Mutations in a minibinder against a Rhizomicrobium NifX family protein

The target was a putative Fe-Mo cluster-binding NifX family protein from Rhizomicrobium, possibly one domain of it: MKFAVASEDFQSISGHAGHAARFLVYEAEAGEHPVEIARIDLNEEQTVHNFKGGAHPLDGVQVLIAGSAGGCFVEKMKERGITTVVAPNMAPATAVAAYMLGILAPLTEAGACSCSHEH

The starting binder had 67 residues: GSEAERRRARRLRRMIIRLERLIEYIERSGDSPDRASELAFLRQALRRLRAELARLMIRMRRDEQSQ

Predicted starting complex, target first:
Amino acid sequence: MKFAVASEDFQSISGHAGHAARFLVYEAEAGEHPVEIARIDLNEEQTVHNFKGGAHPLDGVQVLIAGSAGGCFVEKMKERGITTVVAPNMAPATAVAAYMLGILAPLTEAGACSCSHEH
Amino acid sequence: GSEAERRRARRLRRMIIRLERLIEYIERSGDSPDRASELAFLRQALRRLRAELARLMIRMRRDEQSQ
């Protein structure tokens, strides 16, 4: 399973997922420590906030972890088949491991932001 | 279900063991700037999982005694 973690400094989890340009990419299997396998640098037009459509560099992951994310971001990721997770203060690898353990819940679990409703 | 309760108990036990191992790994690692907040979150999650398993085990014992 592949994860993108929003990280402006490539060391800590960043907030504001829709405007994030930098991501750490992890691969994780149940019972194993996550492994960083890539880094993504988006240009300004490729941030999820600004992106106009088509194939996206983030399309290779199943889960995206950020310090914060708005409802519009969550909906855009859902349309791409990507689950959004907000993590508390923790290292990127620790957040991936916590998700694999089932102790971090997706944002859509408790109800979506009212910014954009689906029908 | 008694079968559903047994499956849930096995899942909770696996989660607890894996969470204990993650906590031990972080405790030994010592150089993360987020170490204190990580451990606080993970230890709280461990307490919740242990309490859930204990409640489930009590329910399963009561059901067996009602046979």
């Amino acid at each position: 399973m592949k994860f993108a973690v929003a990280s402006e400094d490539f060391q800590s989890i960043s907030g504001h997922a829709g405007h994030a340009a930098r991501f750490l990419v992890y691969e994780a299997e149940a019972g194993e420590h996550p492994v960083e396998i890539a880094r993504i640098d988006l240009n300004e037009e490729q941030t999820v906030h600004n992106f106009k459509g088509g194939a996206h560099p983030l399309d290779g992951v199943q889960v995206l972890i950020a310090g914060s994310a708005g409802g519009c971001f969550v909906e855009k990721m859902k349309e791409r088949g990507i689950t959004t997770v907000v993590a508390p203060n923790m290292a990127p690898a620790t957040a991936v491991a916590a998700y694999m353990l089932g102790i971090l819940a997706p944002l859509t679990e408790a109800g979506a932001c009212s910014c954009s409703h689906e029908h | 279900g008694s079968e559903a309760e047994r499956r849930r108990a096995r899942r909770l036990r696996r989660m607890i063991i894996r969470l204990e191992r993650l906590i031990e790994y972080i405790e030994r690692s010592g150089d993360s700037p987020d170490r204190a907040s990580e451990l606080a979150f993970l230890r709280q999650a461990l307490r919740r999982l242990r309490a859930e398993l204990a409640r489930l085990m009590i329910r399963m014992r009561r059901d067996e005694q009602s046979q």

The site comprised target helix residues T94, A97, A98 and L101, and loop residues Q11, S12, H33, P88 to A91 and G102 to L104. Two binder helices lay against it. All structures and binding effects here, however plausible, were computed and not measured. Each design was made from and compared with the best so far, called the parent. Mutations are always on the binder.

The first design combined L19→A in the first helix with E38→F, F41→L and A45→M in the second. L19 had touched target L101 and I103, F41 had met M90 and L104, and A45 had met I103. E38 had rested on M90 and hydrogen-bonded to T94 and the A91 backbone. Predicted affinity decreased sharply. No reliable bound arrangement emerged. Phenylalanine cannot make the glutamate's hydrogen bonds, a plausible cost, though any of the mutations could have contributed.

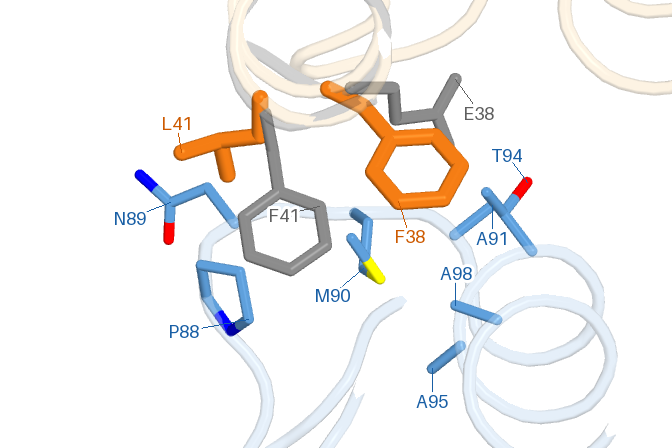
E38→F and F41→L overlaid on the parent's pose near target M90, A91 and T94, with old side chains gray, new ones orange and target residues blue. Here and below, any dashes link polar atoms that lie close in one sampled model; the description keeps to bonds found in a majority of the models.

L42→Y and L49→R changed two leucines in the second helix. Both had grazed target I103, and L42 also T94. Introducing the pair was predicted to lower binding greatly. The variant could not be placed with confidence. A bulky ring and a charge may have been poor substitutes for leucines beside a nonpolar surface.

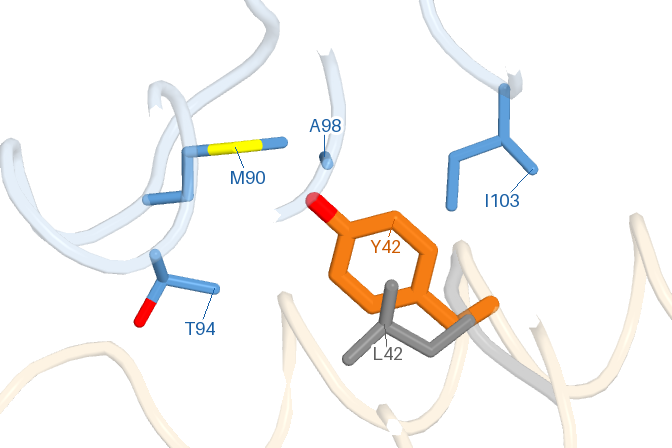
L42→Y beside target M90, T94, A98 and I103.

E38→D shortened the second-helix acid that had touched target M90 and bonded to A91 and T94. Against the parent, it was predicted to bind better. Aspartate kept both hydrogen bonds and still rested on T94, while binder D34 gained contact with A91. The shorter chain probably held the same bonds with less flexibility to lose and let the helix settle closer. This design became the parent.

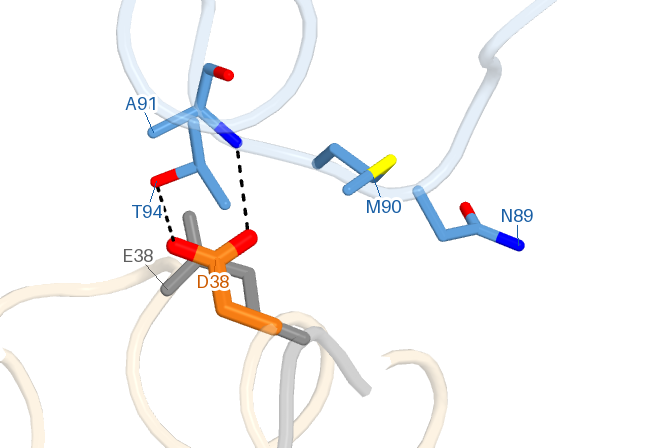
E38→D beside target M90, A91 and T94.

Another design carried L22→F and Y25→I in the first helix, with D38→E and A45→E in the second. L22 had touched target A97, Y25 had met H33, D38 had bonded to A91 and T94, and A45 had met I103. The variant's computed affinity fell far below the parent's. Its position on the target was uncertain. The reversion at 38 undid the earlier gain, but glutamate there had been compatible with docking, so crowding at 22, the lost ring at 25 or an acid beside I103 probably added to the damage.

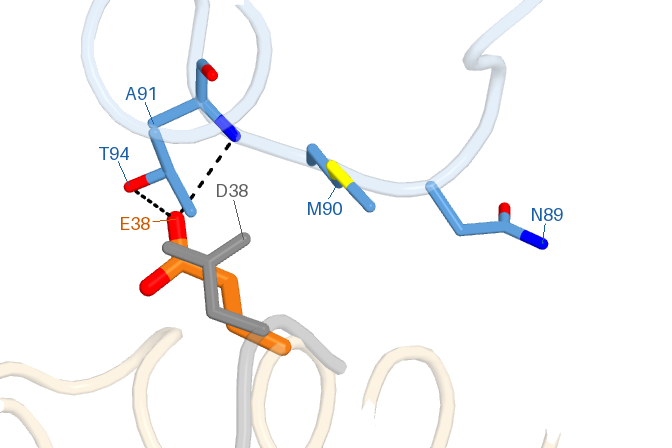
D38→E beside target M90, A91 and T94.

L42→E was tried alone, replacing a leucine that had only brushed target T94 and I103. The prediction was severely impaired binding. No dependable complex was obtained. So light a contact did not explain so large a loss. The leucine may have supported the packing between the binder's helices, or a charge may have been costly in this partly enclosed spot.

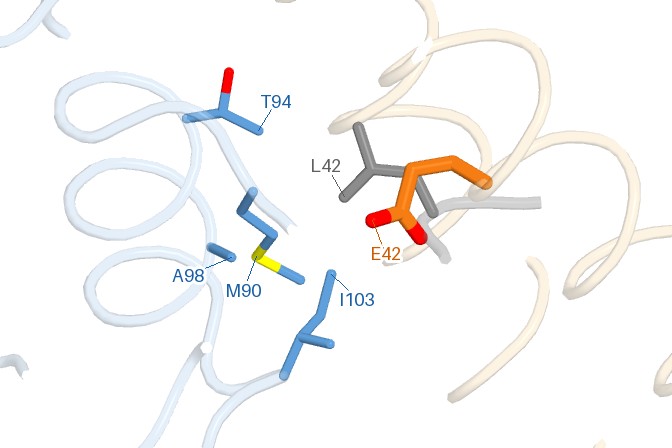
L42→E beside target M90, T94, A98 and I103.

D38→Q and A45→V altered the acid bonded to target A91 and T94 and the alanine against I103. Modelled affinity decreased steeply from the parent's. The binder found no well-defined placement. A longer, neutral amide may have accepted those hydrogen bonds less well, and branched valine is less comfortable in a helix than alanine, but the effects were not separated.

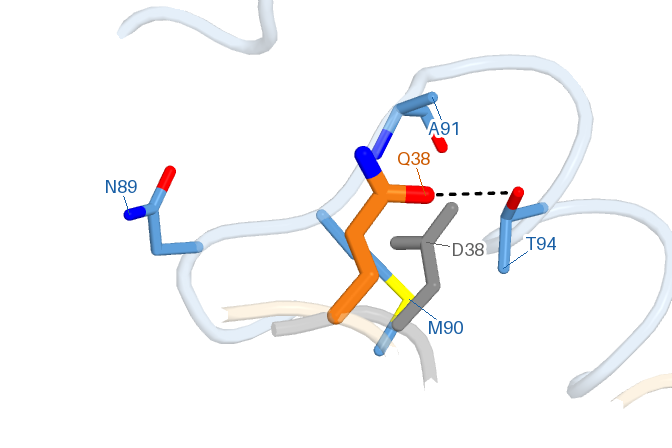
D38→Q beside target M90, A91 and T94.

R18→I, L19→A and I26→A in the first helix were combined with S37→N in the second. R18 and L19 had touched target L101, L19 also I103, and I26 had grazed T94. S37 had bonded to the N89 backbone. Introducing these mutations was expected to weaken binding greatly. The docking was too uncertain to read contacts from. The two alanines removed nonpolar bulk that may have supported both the fold and the interface.

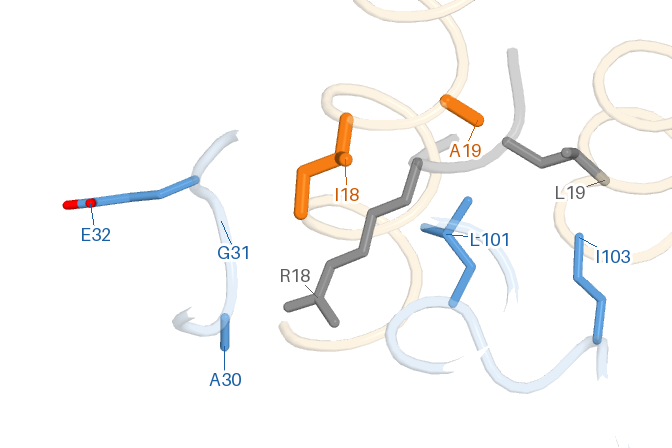
R18→I and L19→A near target L101 and I103.

D34→H and S37→N lay near the start of the second helix. D34 had touched target M90 and A91, and S37 had bonded to the N89 backbone. The pair came out ahead of the parent in predicted binding. H34 kept the old contacts and reached another target loop, hydrogen-bonding to S12 and the Q11 backbone, whereas N37 only brushed N89. A ring able to pack and form hydrogen bonds seemed the likelier source of the gain, although it was not tested alone. Both mutations were carried forward.

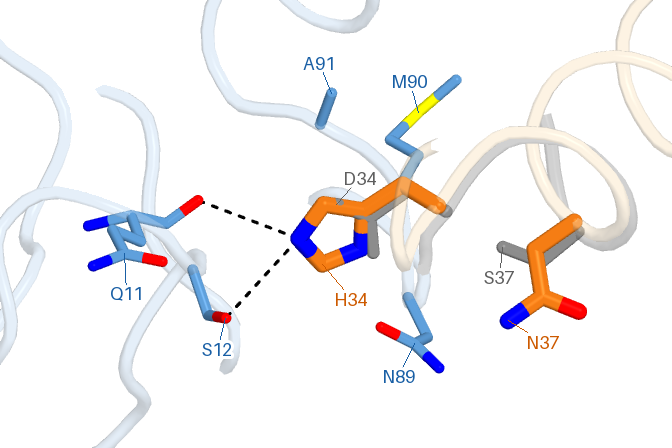
D34→H and S37→N beside target Q11, S12, N89, M90 and A91.

R18→G, L22→M and I26→L changed the first helix, and F41→L the second. R18 had touched target L101, L22 had met A97, and I26 had grazed T94. F41 had spanned P88, M90, I103 and L104. The variant's predicted affinity was much lower than the parent's. M22 reached both A97 and L101, and binder N37 bonded to the N89 backbone, but G18 and L26 made little or no contact. L41 retained only P88 and M90, while binder M15 and L19 lost G102 and L101 respectively. Leucine was perhaps too small to bridge the two loops as the ring had.

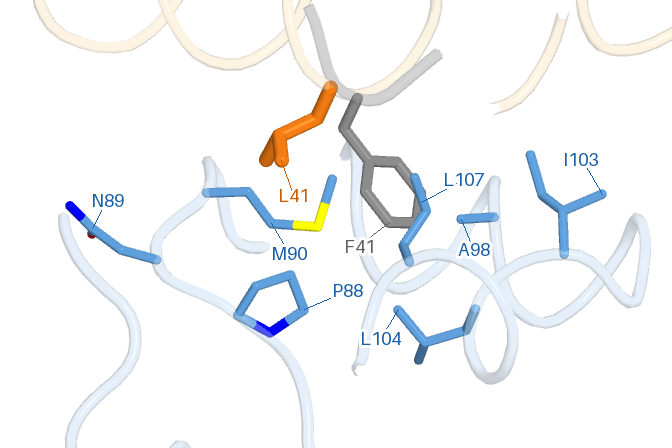
F41→L among target P88, M90, I103 and L104.

E52→L replaced a second-helix residue that had made no lasting contact with the target. The prediction showed essentially unaltered binding. Leucine made no lasting contact either, presumably being too far from the site, and the parent was retained.

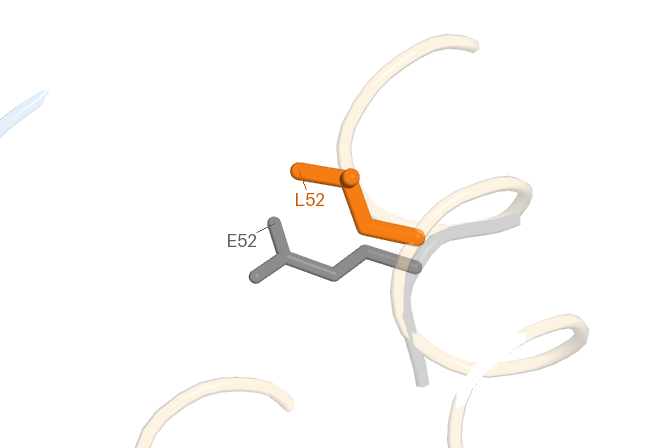
E52→L, with no target residue close enough to be drawn.

R18→G, L19→T and Y25→F in the first helix were then combined with E52→L. R18 had touched target L101, L19 had met L101 and I103, Y25 had lain against H33, and E52 had been clear of the target. Predicted affinity increased over the parent's. F25 kept the H33 contact, so the hydroxyl appeared dispensable. G18 and T19 only skimmed their former partners, L52 stayed clear, and binder D38 lost a contact with M90. The contacts did not explain the gain, though E52→L, neutral alone, was an unlikely source. All four mutations entered the new parent.

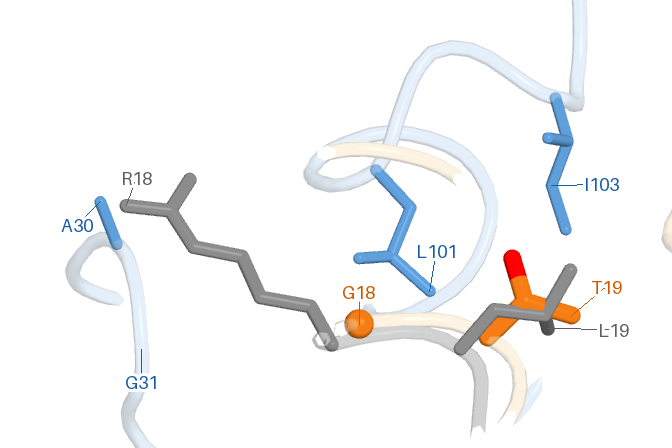
L19→T and R18→G near target L101 and I103.

P33→Q changed a binder loop residue with no stable target contact, and A45→R replaced the alanine against target I103. Introducing both was predicted to leave binding about the same. Q33 hydrogen-bonded to S12, and R45 bonded to the backbones of I103 and L104 while lying against I103 and L107. Binder R48 and L49 also reached L107, and T19 pressed closer to I103, but F41 lost I103. Position 45 thus had room for a long side chain, whose gains may have been offset by that loss or by the cost of immobilizing it. The parent was kept.

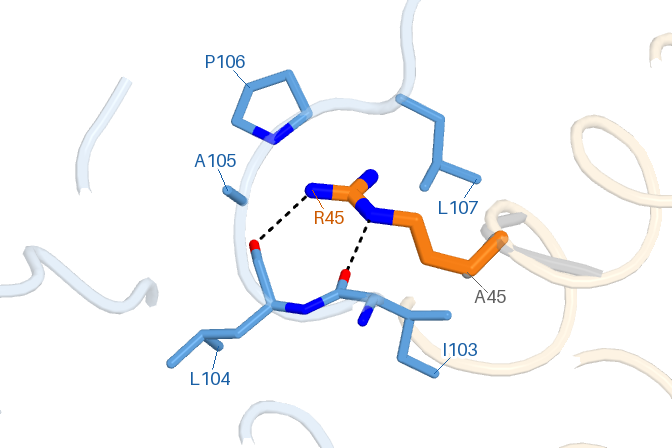
A45→R beside target I103, L104 and L107, with the parent overlaid on the new pose.

G18→M, L22→I and I26→Q in the first helix accompanied H34→T in the second. G18 had grazed target L101, L22 had touched A97 and L101, and I26 had grazed T94. H34 had bonded to S12 and touched M90 and A91. Computed binding was far worse than the parent's. M18 settled on L101, Q26 bonded to T94, T34 and N37 bonded to the target backbone at A91 and N89, and binder P33 met Q11. However, I22 lost A97 and T34 lost the S12 hydrogen bond. Those losses, or the polar substitution at 26, may have outweighed the additions.

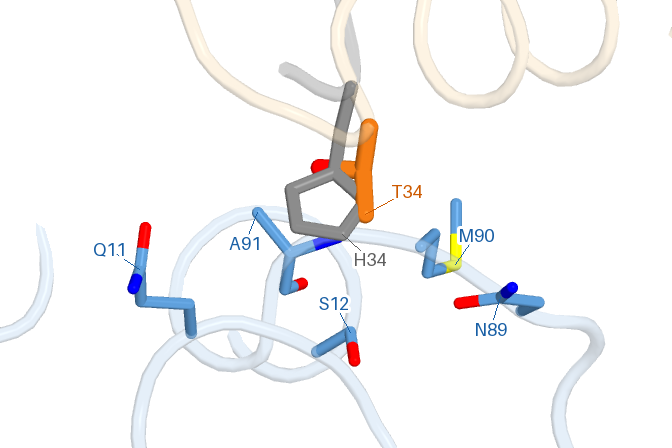
H34→T beside target S12, M90 and A91.

L22→W in the first helix was combined with H34→R, F41→I and L42→V in the second. L22 had touched target A97 and L101, H34 had linked S12 with M90 and A91, F41 had spanned P88, M90, I103 and L104, and L42 had brushed T94 and I103. The variant's expected affinity dropped far below the parent's. No trustworthy binding geometry resulted. Tryptophan may have crowded the target helix while smaller, branched residues at 41 and 42 left gaps, but no single cause could be assigned.

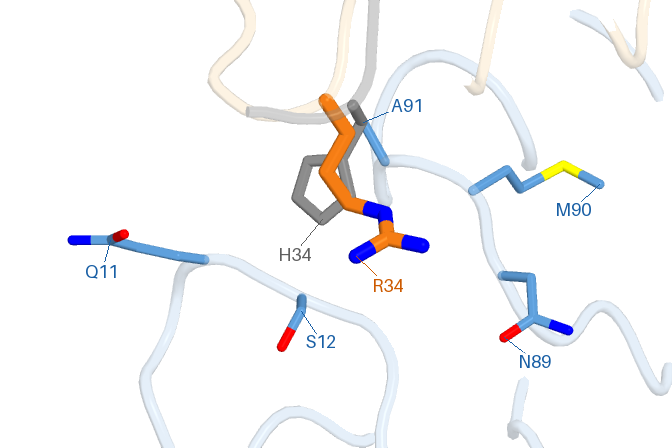
H34→R beside target Q11, S12, M90 and A91.

R8→M changed a first-helix residue away from the interface, and L49→V shortened a second-helix residue that had rested on target I103. Predicted binding was roughly unchanged. M8 stayed clear of the target and V49 only grazed I103, suggesting that this peripheral contact contributed little. Neither mutation was kept.

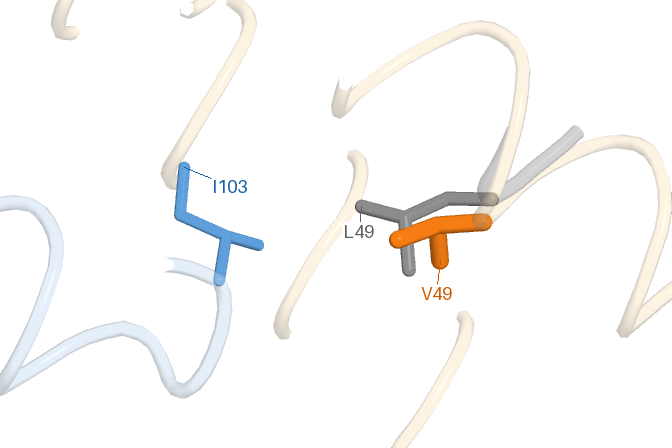
L49→V beside target I103.

E3→P and R48→Q, in the first and second helices respectively, replaced residues without persistent target contacts. Modelled affinity was maintained at about the parent's level. Q48 reached target L107, apparently too marginal a contact to matter. P3 remained away from the target, and was probably tolerated because proline disrupts little in a helix's first turn. The parent stood.

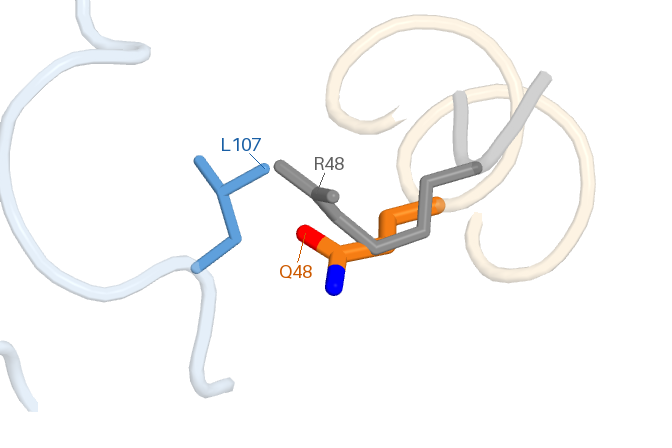
R48→Q beside target L107.

F41→Y and A45→L changed the ring spanning target P88, M90, I103 and L104 and the alanine against I103. Introducing them was predicted to lower binding substantially. Y41 kept only P88 and M90, while L45 still touched I103. Binder M15 shifted from G102 to I103, D38 regained M90, and N37 bonded to the N89 backbone. The added hydroxyl may have suited the nonpolar patch poorly, or L45 may have displaced the ring.

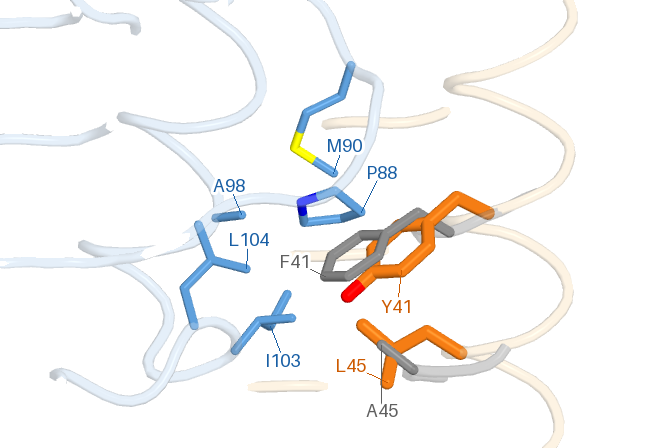
F41→Y and A45→L among target P88, M90, I103 and L104.

The best design overall carried R18→G, L19→T, Y25→F, D34→H, S37→N, E38→D and E52→L. It had a confidently modelled interface and was predicted to bind far better than the start: GSEAERRRARRLRRMIIGTERLIEFIERSGDSPHRANDLAFLRQALRRLRALLARLMIRMRRDEQSQ

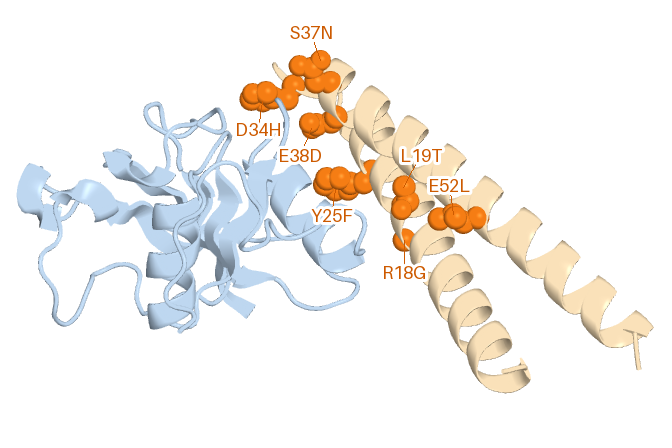
The final complex, with the target pale blue, the binder pale orange and side chains that differ from the start as orange spheres.

The predictions favored a binder with short or compact hydrogen-bonding residues beside a nonpolar center. Aspartate at binder position 38 suited target T94 and the A91 backbone, and histidine at 34 linked S12 with M90 and A91. Phenylalanine at 41 covered P88, M90, I103 and L104, and leucine at 22 covered A97 and L101. Every replacement of F41 or L22 belonged to a much poorer design, though always alongside other mutations. A ring at binder 25 met target H33, M15 met G102, and A45 and L49 bordered I103.

The predictions argued most directly against an acid in place of L42, despite its light contact, and less directly against trimming L19 to alanine or replacing I26. They tolerated the tested changes at 3, 8, 48 and 52, valine at 49, and arginine at 45 alongside Q33. Extra contacts at the rim, such as those with target L107, brought no predicted gain, and new hydrogen bonds did not rescue designs that had lost central packing.